Interviewer: The target is a YbaK/aminoacyl-tRNA synthetase-associated domain-containing protein from Salinivibrio: MTGTPPLSGQQTALLQSLKAHGISVKIYRHQPVYTCEQADALGLHTDANPTKNLLLKDRKGKQFFLVVLPGKATVNLAGLSEALGTSRLSFASSQQLDTYLQAQSGAVSVFDVMNDPEHRVSLVIANAIWQVQAVECQPFCHDQTWVIATQDLARWLQGIGRRYQTVDHQ

The starting design is a 63-residue minibinder: LNFPFDKLSPDEFVEAKRLVESGEYEKLSPAQRNFLKVYEELKKQGVKDPLNKLEDLYARYYQ

Where do they meet?

Designer: The binder's third helix lies across target V75, L77, R88, S90 and F91. Its first helix reaches target F91, S93 and S94, and its tail meets target C36, K52 and L54. All structures and binding changes here are computed, not measured. Each candidate is compared with the reference, the best design so far.

Interviewer: Should S9V be considered a gain-of-binding variant?

Designer: No, predicted binding is neutral. In a binder loop, S9 only grazes target S105. Valine rests against target Y34, and binder Q63 adds a backbone hydrogen bond to target E37, but with no clear benefit. The starting design remains the reference.

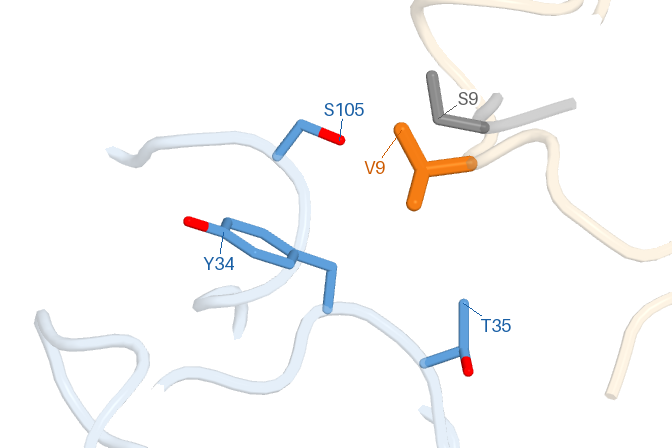
S9V, with the old side chain gray, the new one orange, and target Y34, T35 and S105 blue. Only one of the repeated predictions is pictured each time, with dashes for its possible hydrogen bonds; the text counts only contacts that most of the models share.

Interviewer: Does D11G+D56E+Y58T favour binding or disfavour it?

Designer: It strongly disfavours it in the prediction, which finds no reliable placement for the binder. In the reference, binder D11 touches target S94, binder D56 forms a salt bridge with target R88, and binder Y58 leans on target F91. Removing side-chain bulk may cost packing, but the changes cannot be judged separately.

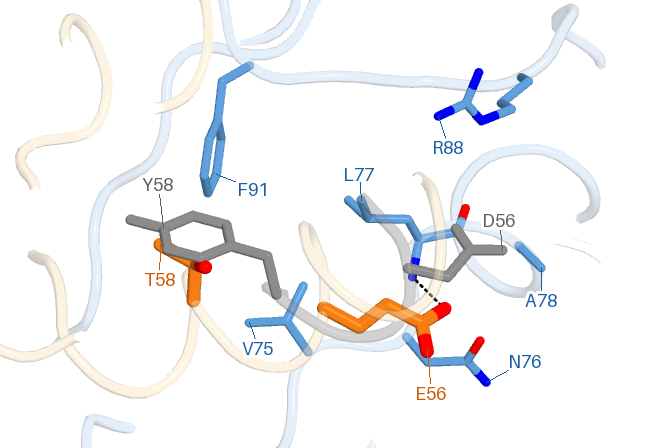
D56E and Y58T, with target V75, N76, L77, R88 and F91.

Interviewer: Is D11N+K17Y+R60V likely to make the binder stickier?

Designer: No, it is predicted to be far less sticky. Binder D11 and R60 originally meet target S94 and T74, respectively, while binder K17 skims target S90. The candidate has no dependable bound structure, so its contacts cannot tell us which change hurts.

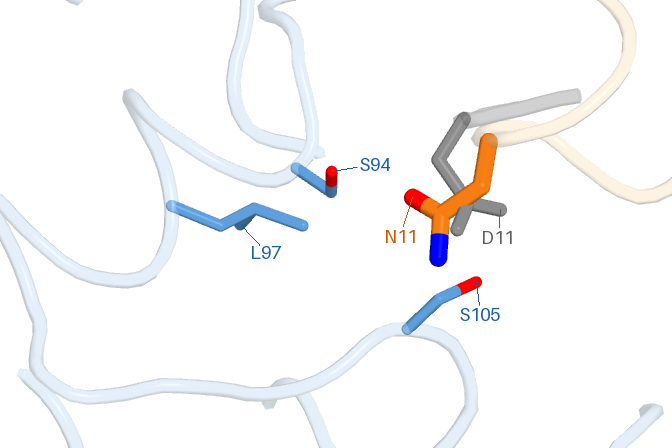
D11N laid onto the reference's pose, near target S94, L97 and S105.

Interviewer: Tell me whether E55Q+R60E raises, lowers or preserves binding.

Designer: It lowers predicted binding. On the third helix, binder E55 lies against target L77, S90 and F91 and hydrogen-bonds to the F91 backbone. Glutamine leaves F91 and bonds to the backbone of target L89. Binder E60 adds bonds to target K52 and V75, but the binder shifts, losing its V14 packing and its D56 salt bridge. Those losses may outweigh the additions.

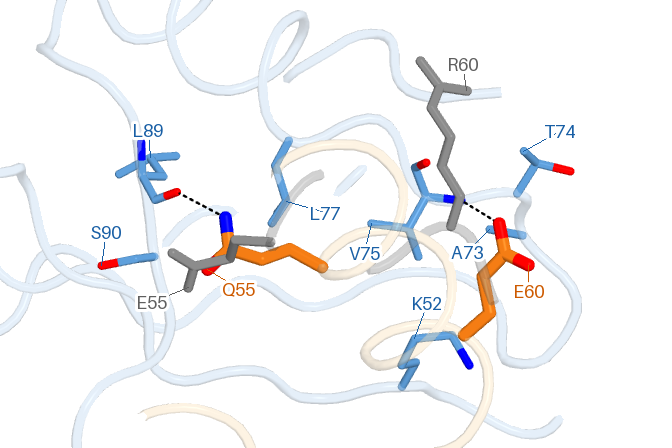
E55Q+R60E, with target K52, T74, V75, L77, L89 and S90.

Interviewer: Would A59Y count as a gain-of-binding variant?

Designer: No, it loses a great deal of predicted binding, and no convincing complex emerges. Binder A59, on the third helix, nestles against target V75, L77 and F91. That hydrophobic patch suits a methyl group, and I infer that a tyrosine ring is too large to fit.

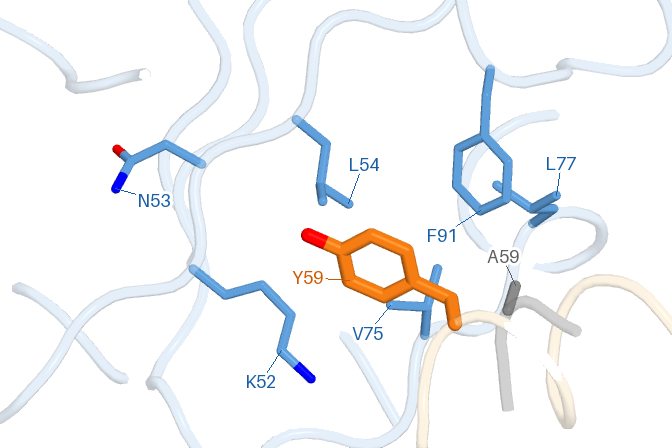
A59Y, with target K52, L54, V75, L77 and F91.

Interviewer: Does E55L favour binding or disfavour it?

Designer: It is predicted to disfavour it heavily, leaving the binder's position uncertain. Leucine might seem suited to target L77 and F91, but its side chain cannot make glutamate's hydrogen bond to the target backbone. Since this change comes alone, it suggests that hydrophobic contact is not enough here.

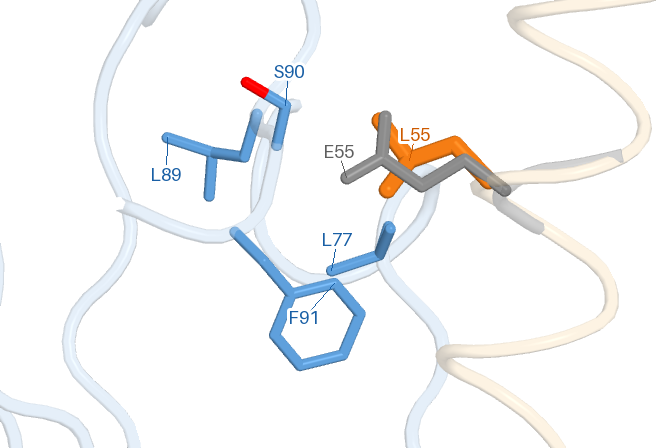
E55L laid onto the reference's pose, beside target L77, L89, S90 and F91.

Interviewer: Is S9Y+N52Y+E55Y likely to make it stickier?

Designer: No, it is expected to be much less sticky, with no trustworthy docking arrangement. In the reference, binder S9 and N52 only brush target S105 and R88. Replacing binder E55 again is a plausible cause, though either of the other tyrosines could contribute.

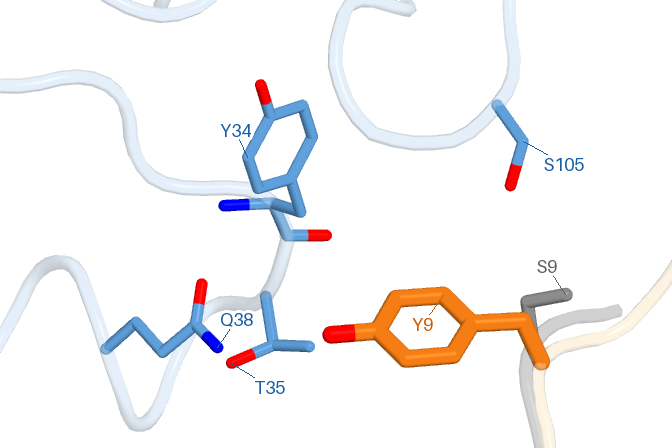
S9Y laid onto the reference's pose, near target Y34, T35, Q38 and S105.

Interviewer: Does N52D raise, lower or preserve binding?

Designer: It raises predicted binding. On the third helix, asparagine hardly reaches target R88. Aspartate settles against R88, hydrogen-bonds to it through the binder backbone, and forms a salt bridge with target R59. Binder D11 also gains hydrogen bonds to target S94. Adding negative charge without adding bulk probably suits these arginines. This candidate becomes the reference.

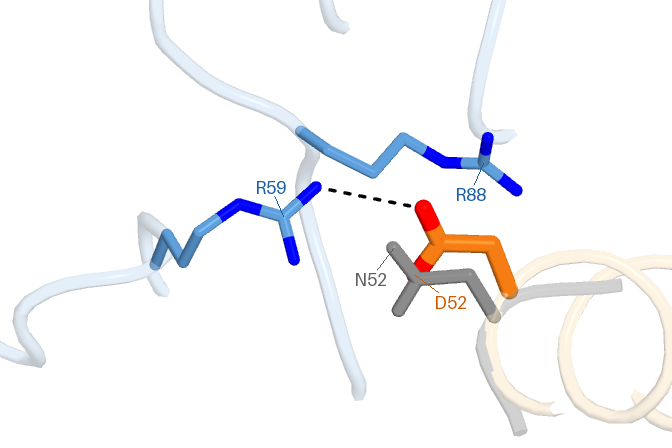
N52D, with target R59 and R88.

Interviewer: Should P10L+V14I+Y61N be considered a gain-of-binding variant?

Designer: Yes, it gains predicted binding. On the first helix, P10 scarcely meets target S105, whereas leucine covers target F91, S93 and S105. Binder I14 keeps valine's contacts with F91 and S93. On the third helix, Y61 has no persistent partner, but asparagine touches target T35 and hydrogen-bonds to the target backbone at C36 and E37.

Interviewer: Which change accounts for that?

Designer: None is isolated, so both the hydrophobic packing and the polar bonds may help. The binder also shifts: its D52 salt bridge moves from target R59 to R88, and its D56 leaves R88 for target N76. All three changes join N52D in the reference.

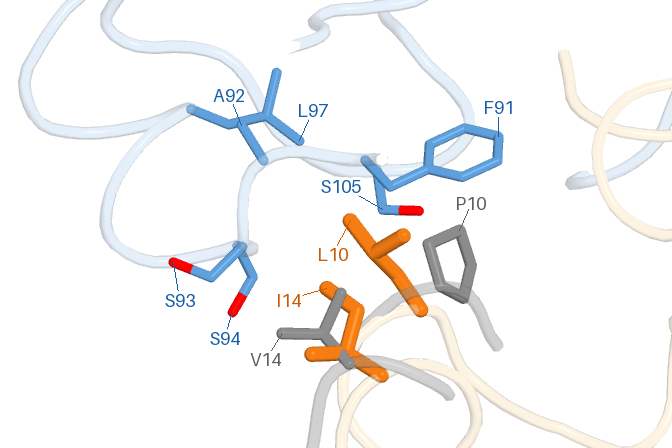
P10L and V14I, with target F91, S93, S94 and S105.

Interviewer: Does D56K favour binding or disfavour it?

Designer: It disfavours it, by prediction. Binder D56 now sits against target V75 and N76 and hydrogen-bonds to the backbone of target L77. Lysine touches target A78 instead, and the binder moves. Its side chain cannot accept a hydrogen bond as aspartate does, which may explain the decline. The reference keeps D56.

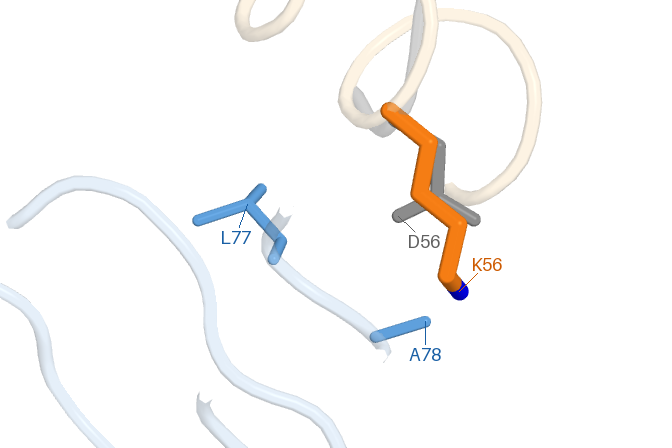
D56K, with the old binder laid onto the new pose beside target L77 and A78.

Interviewer: Is D52W+E55T+Q63I likely to make it stickier?

Designer: No, the prediction is less sticky. Binder W52 spreads over target L77, A78 and R88 but gives up the salt bridge. Binder T55 lacks the bond to the target F91 backbone. In the tail, Q63 meets target Y34, T35 and Q138, while isoleucine turns to target L54, V75 and F91. The binder shifts and its D49 gains salt bridges, apparently without making up for the lost polar contacts.

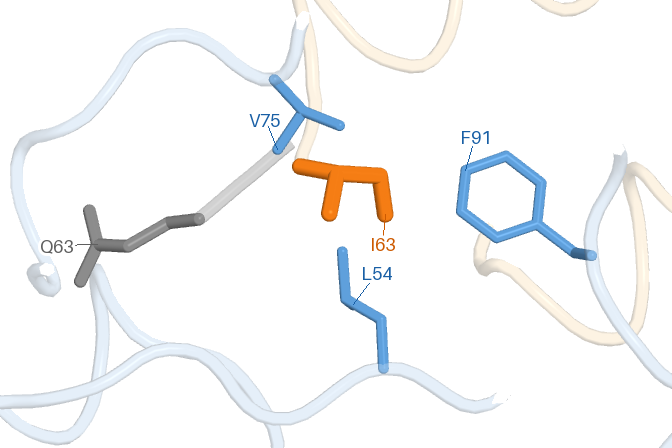
Q63I, with the old binder laid onto the new pose beside target L54, V75 and F91.

Interviewer: Indicate whether D52E+A59M raises, lowers or preserves binding.

Designer: It sharply lowers predicted binding. Binder E52 keeps the charge but trades the salt bridge with target R88 for contact with target A78. Binder M59 reaches target L54 and L77 as well as V75 and F91, while binder E55 stops packing against F91. Crowding at position 59 would fit the tyrosine result, though the longer acid could also be responsible.

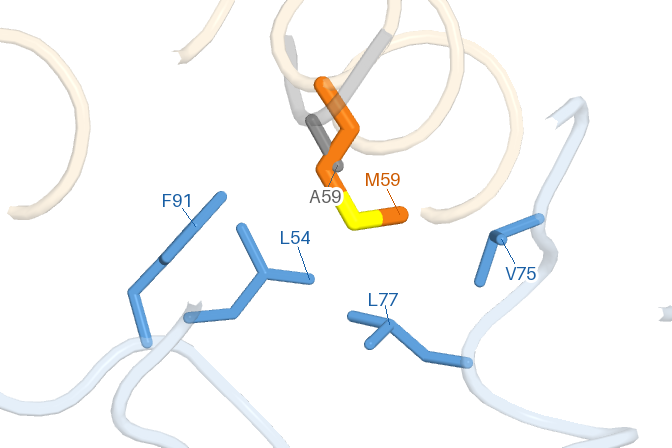
A59M, with target L54, V75, L77 and F91.

Interviewer: Is L10Y a gain-of-binding variant?

Designer: No, it loses predicted binding. Tyrosine retains leucine's partners and adds target A92 and L97, with a hydrogen bond to the A92 backbone. However, binder D11 loses packing and a backbone bond at target S94, and binder I14 loses target S93. The larger ring seems to gain contacts at its neighbours' expense, and leucine stays.

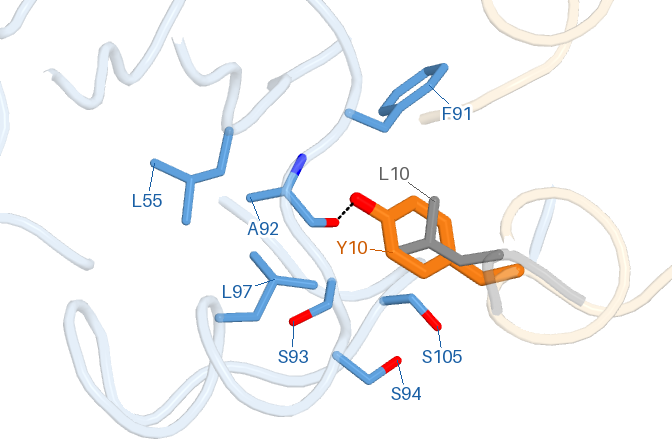
L10Y, with target F91, A92, S93, S94, L97 and S105.

Interviewer: Does R60K favour binding or disfavour it?

Designer: Neither, it seems, as predicted binding is about the same. Binder R60 bonds to target K52 through its own backbone, while lysine touches target T74. The binder shifts, gaining salt bridges to target R59 and R88 while its L10 leaves target S93 and S105. These effects may cancel, and the reference is unchanged.

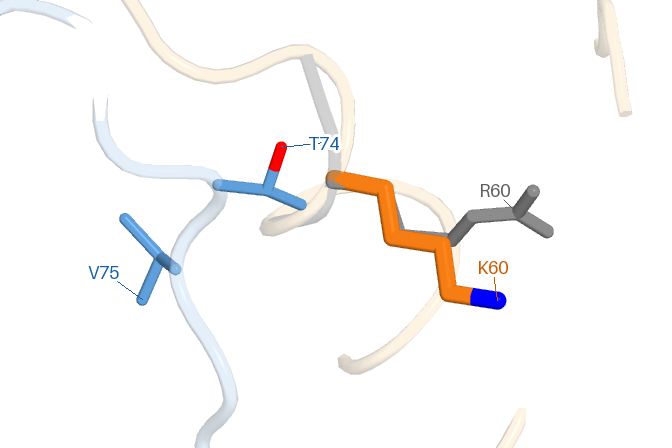
R60K, with the old binder laid onto the new pose beside target T74 and V75.

Interviewer: Is E55K+D56G likely to make it stickier?

Designer: No, it is predicted to be far less sticky, with no credible bound arrangement. Binder E55 and D56 hydrogen-bond to the target backbone at F91 and L77, and both acids disappear. Lysine also brings positive charge toward an arginine-bearing surface, and glycine may loosen the helix. Any of these could contribute.

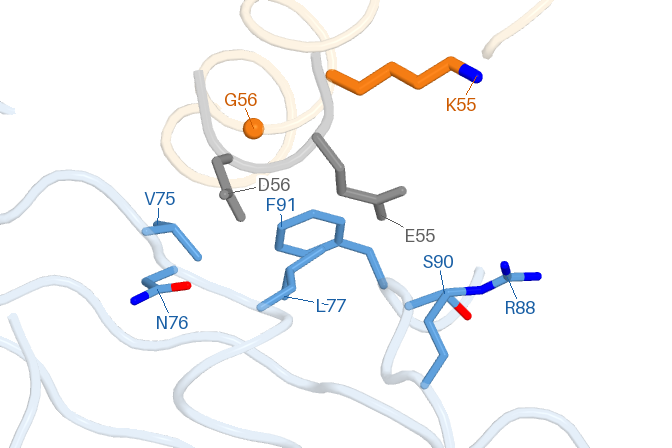
E55K+D56G, with target V75, N76, L77, R88, S90 and F91.

Interviewer: Does L42A+Q63R raise, lower or preserve binding?

Designer: It raises predicted binding. Binder R63 keeps glutamine's contacts with target Y34 and T35 and a hydrogen bond to target Q138, and adds packing against target A39, G106 and Q138. Position 42, on the binder's second helix, has no lasting target contact as leucine or alanine. Arginine's longer reach is the visible explanation, but no candidate separates the two changes. Both are carried forward.

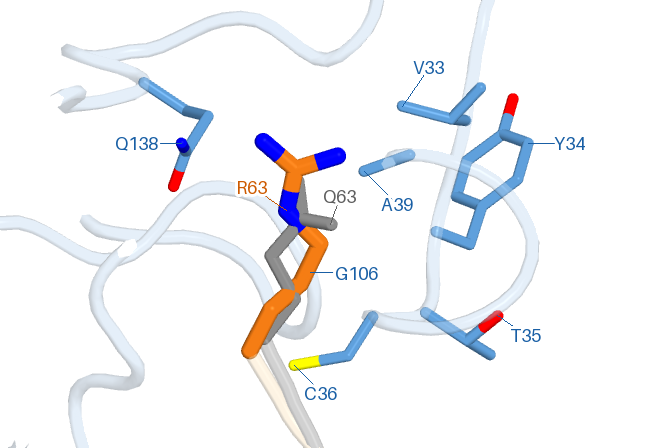
Q63R, with target Y34, T35, A39, G106 and Q138.

Interviewer: Which design is best overall?

Designer: The one carrying P10L+V14I+L42A+N52D+Y61N+Q63R. It is predicted to bind far better than the start, and its interface is modelled with confidence. Its sequence is: LNFPFDKLSLDEFIEAKRLVESGEYEKLSPAQRNFLKVYEEAKKQGVKDPLDKLEDLYARNYR

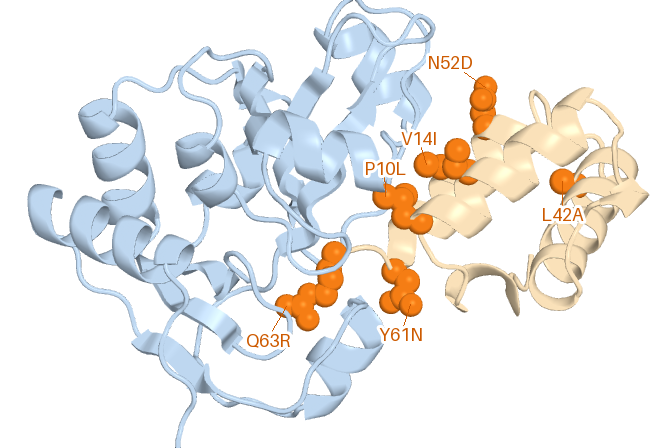
The whole final complex, with the target pale blue, the binder pale orange, and side chains that differ from the start as orange spheres.

Interviewer: What does this target want from a binder?

Designer: The predictions favour hydrophobic side chains around target F91, supplied by binder L10, I14, Y58, A59 and Y62. Size matters: leucine fares better than tyrosine at 10, and small alanine appears to suit 59.

They also favour acids along the binder's third helix, with D52 facing target R88, and E55 and D56 bonding to the target backbone. Polar groups hold the edges: binder D11 at target S94, binder N61 at target C36 and E37, and binder R63 at target Q138, although N61 and R63 appear only alongside other changes.

They argue against replacing binder E55, putting lysine at 56, or adding bulk at 59. A larger side chain can touch more of the target and still lower predicted binding, so check what its neighbours lose.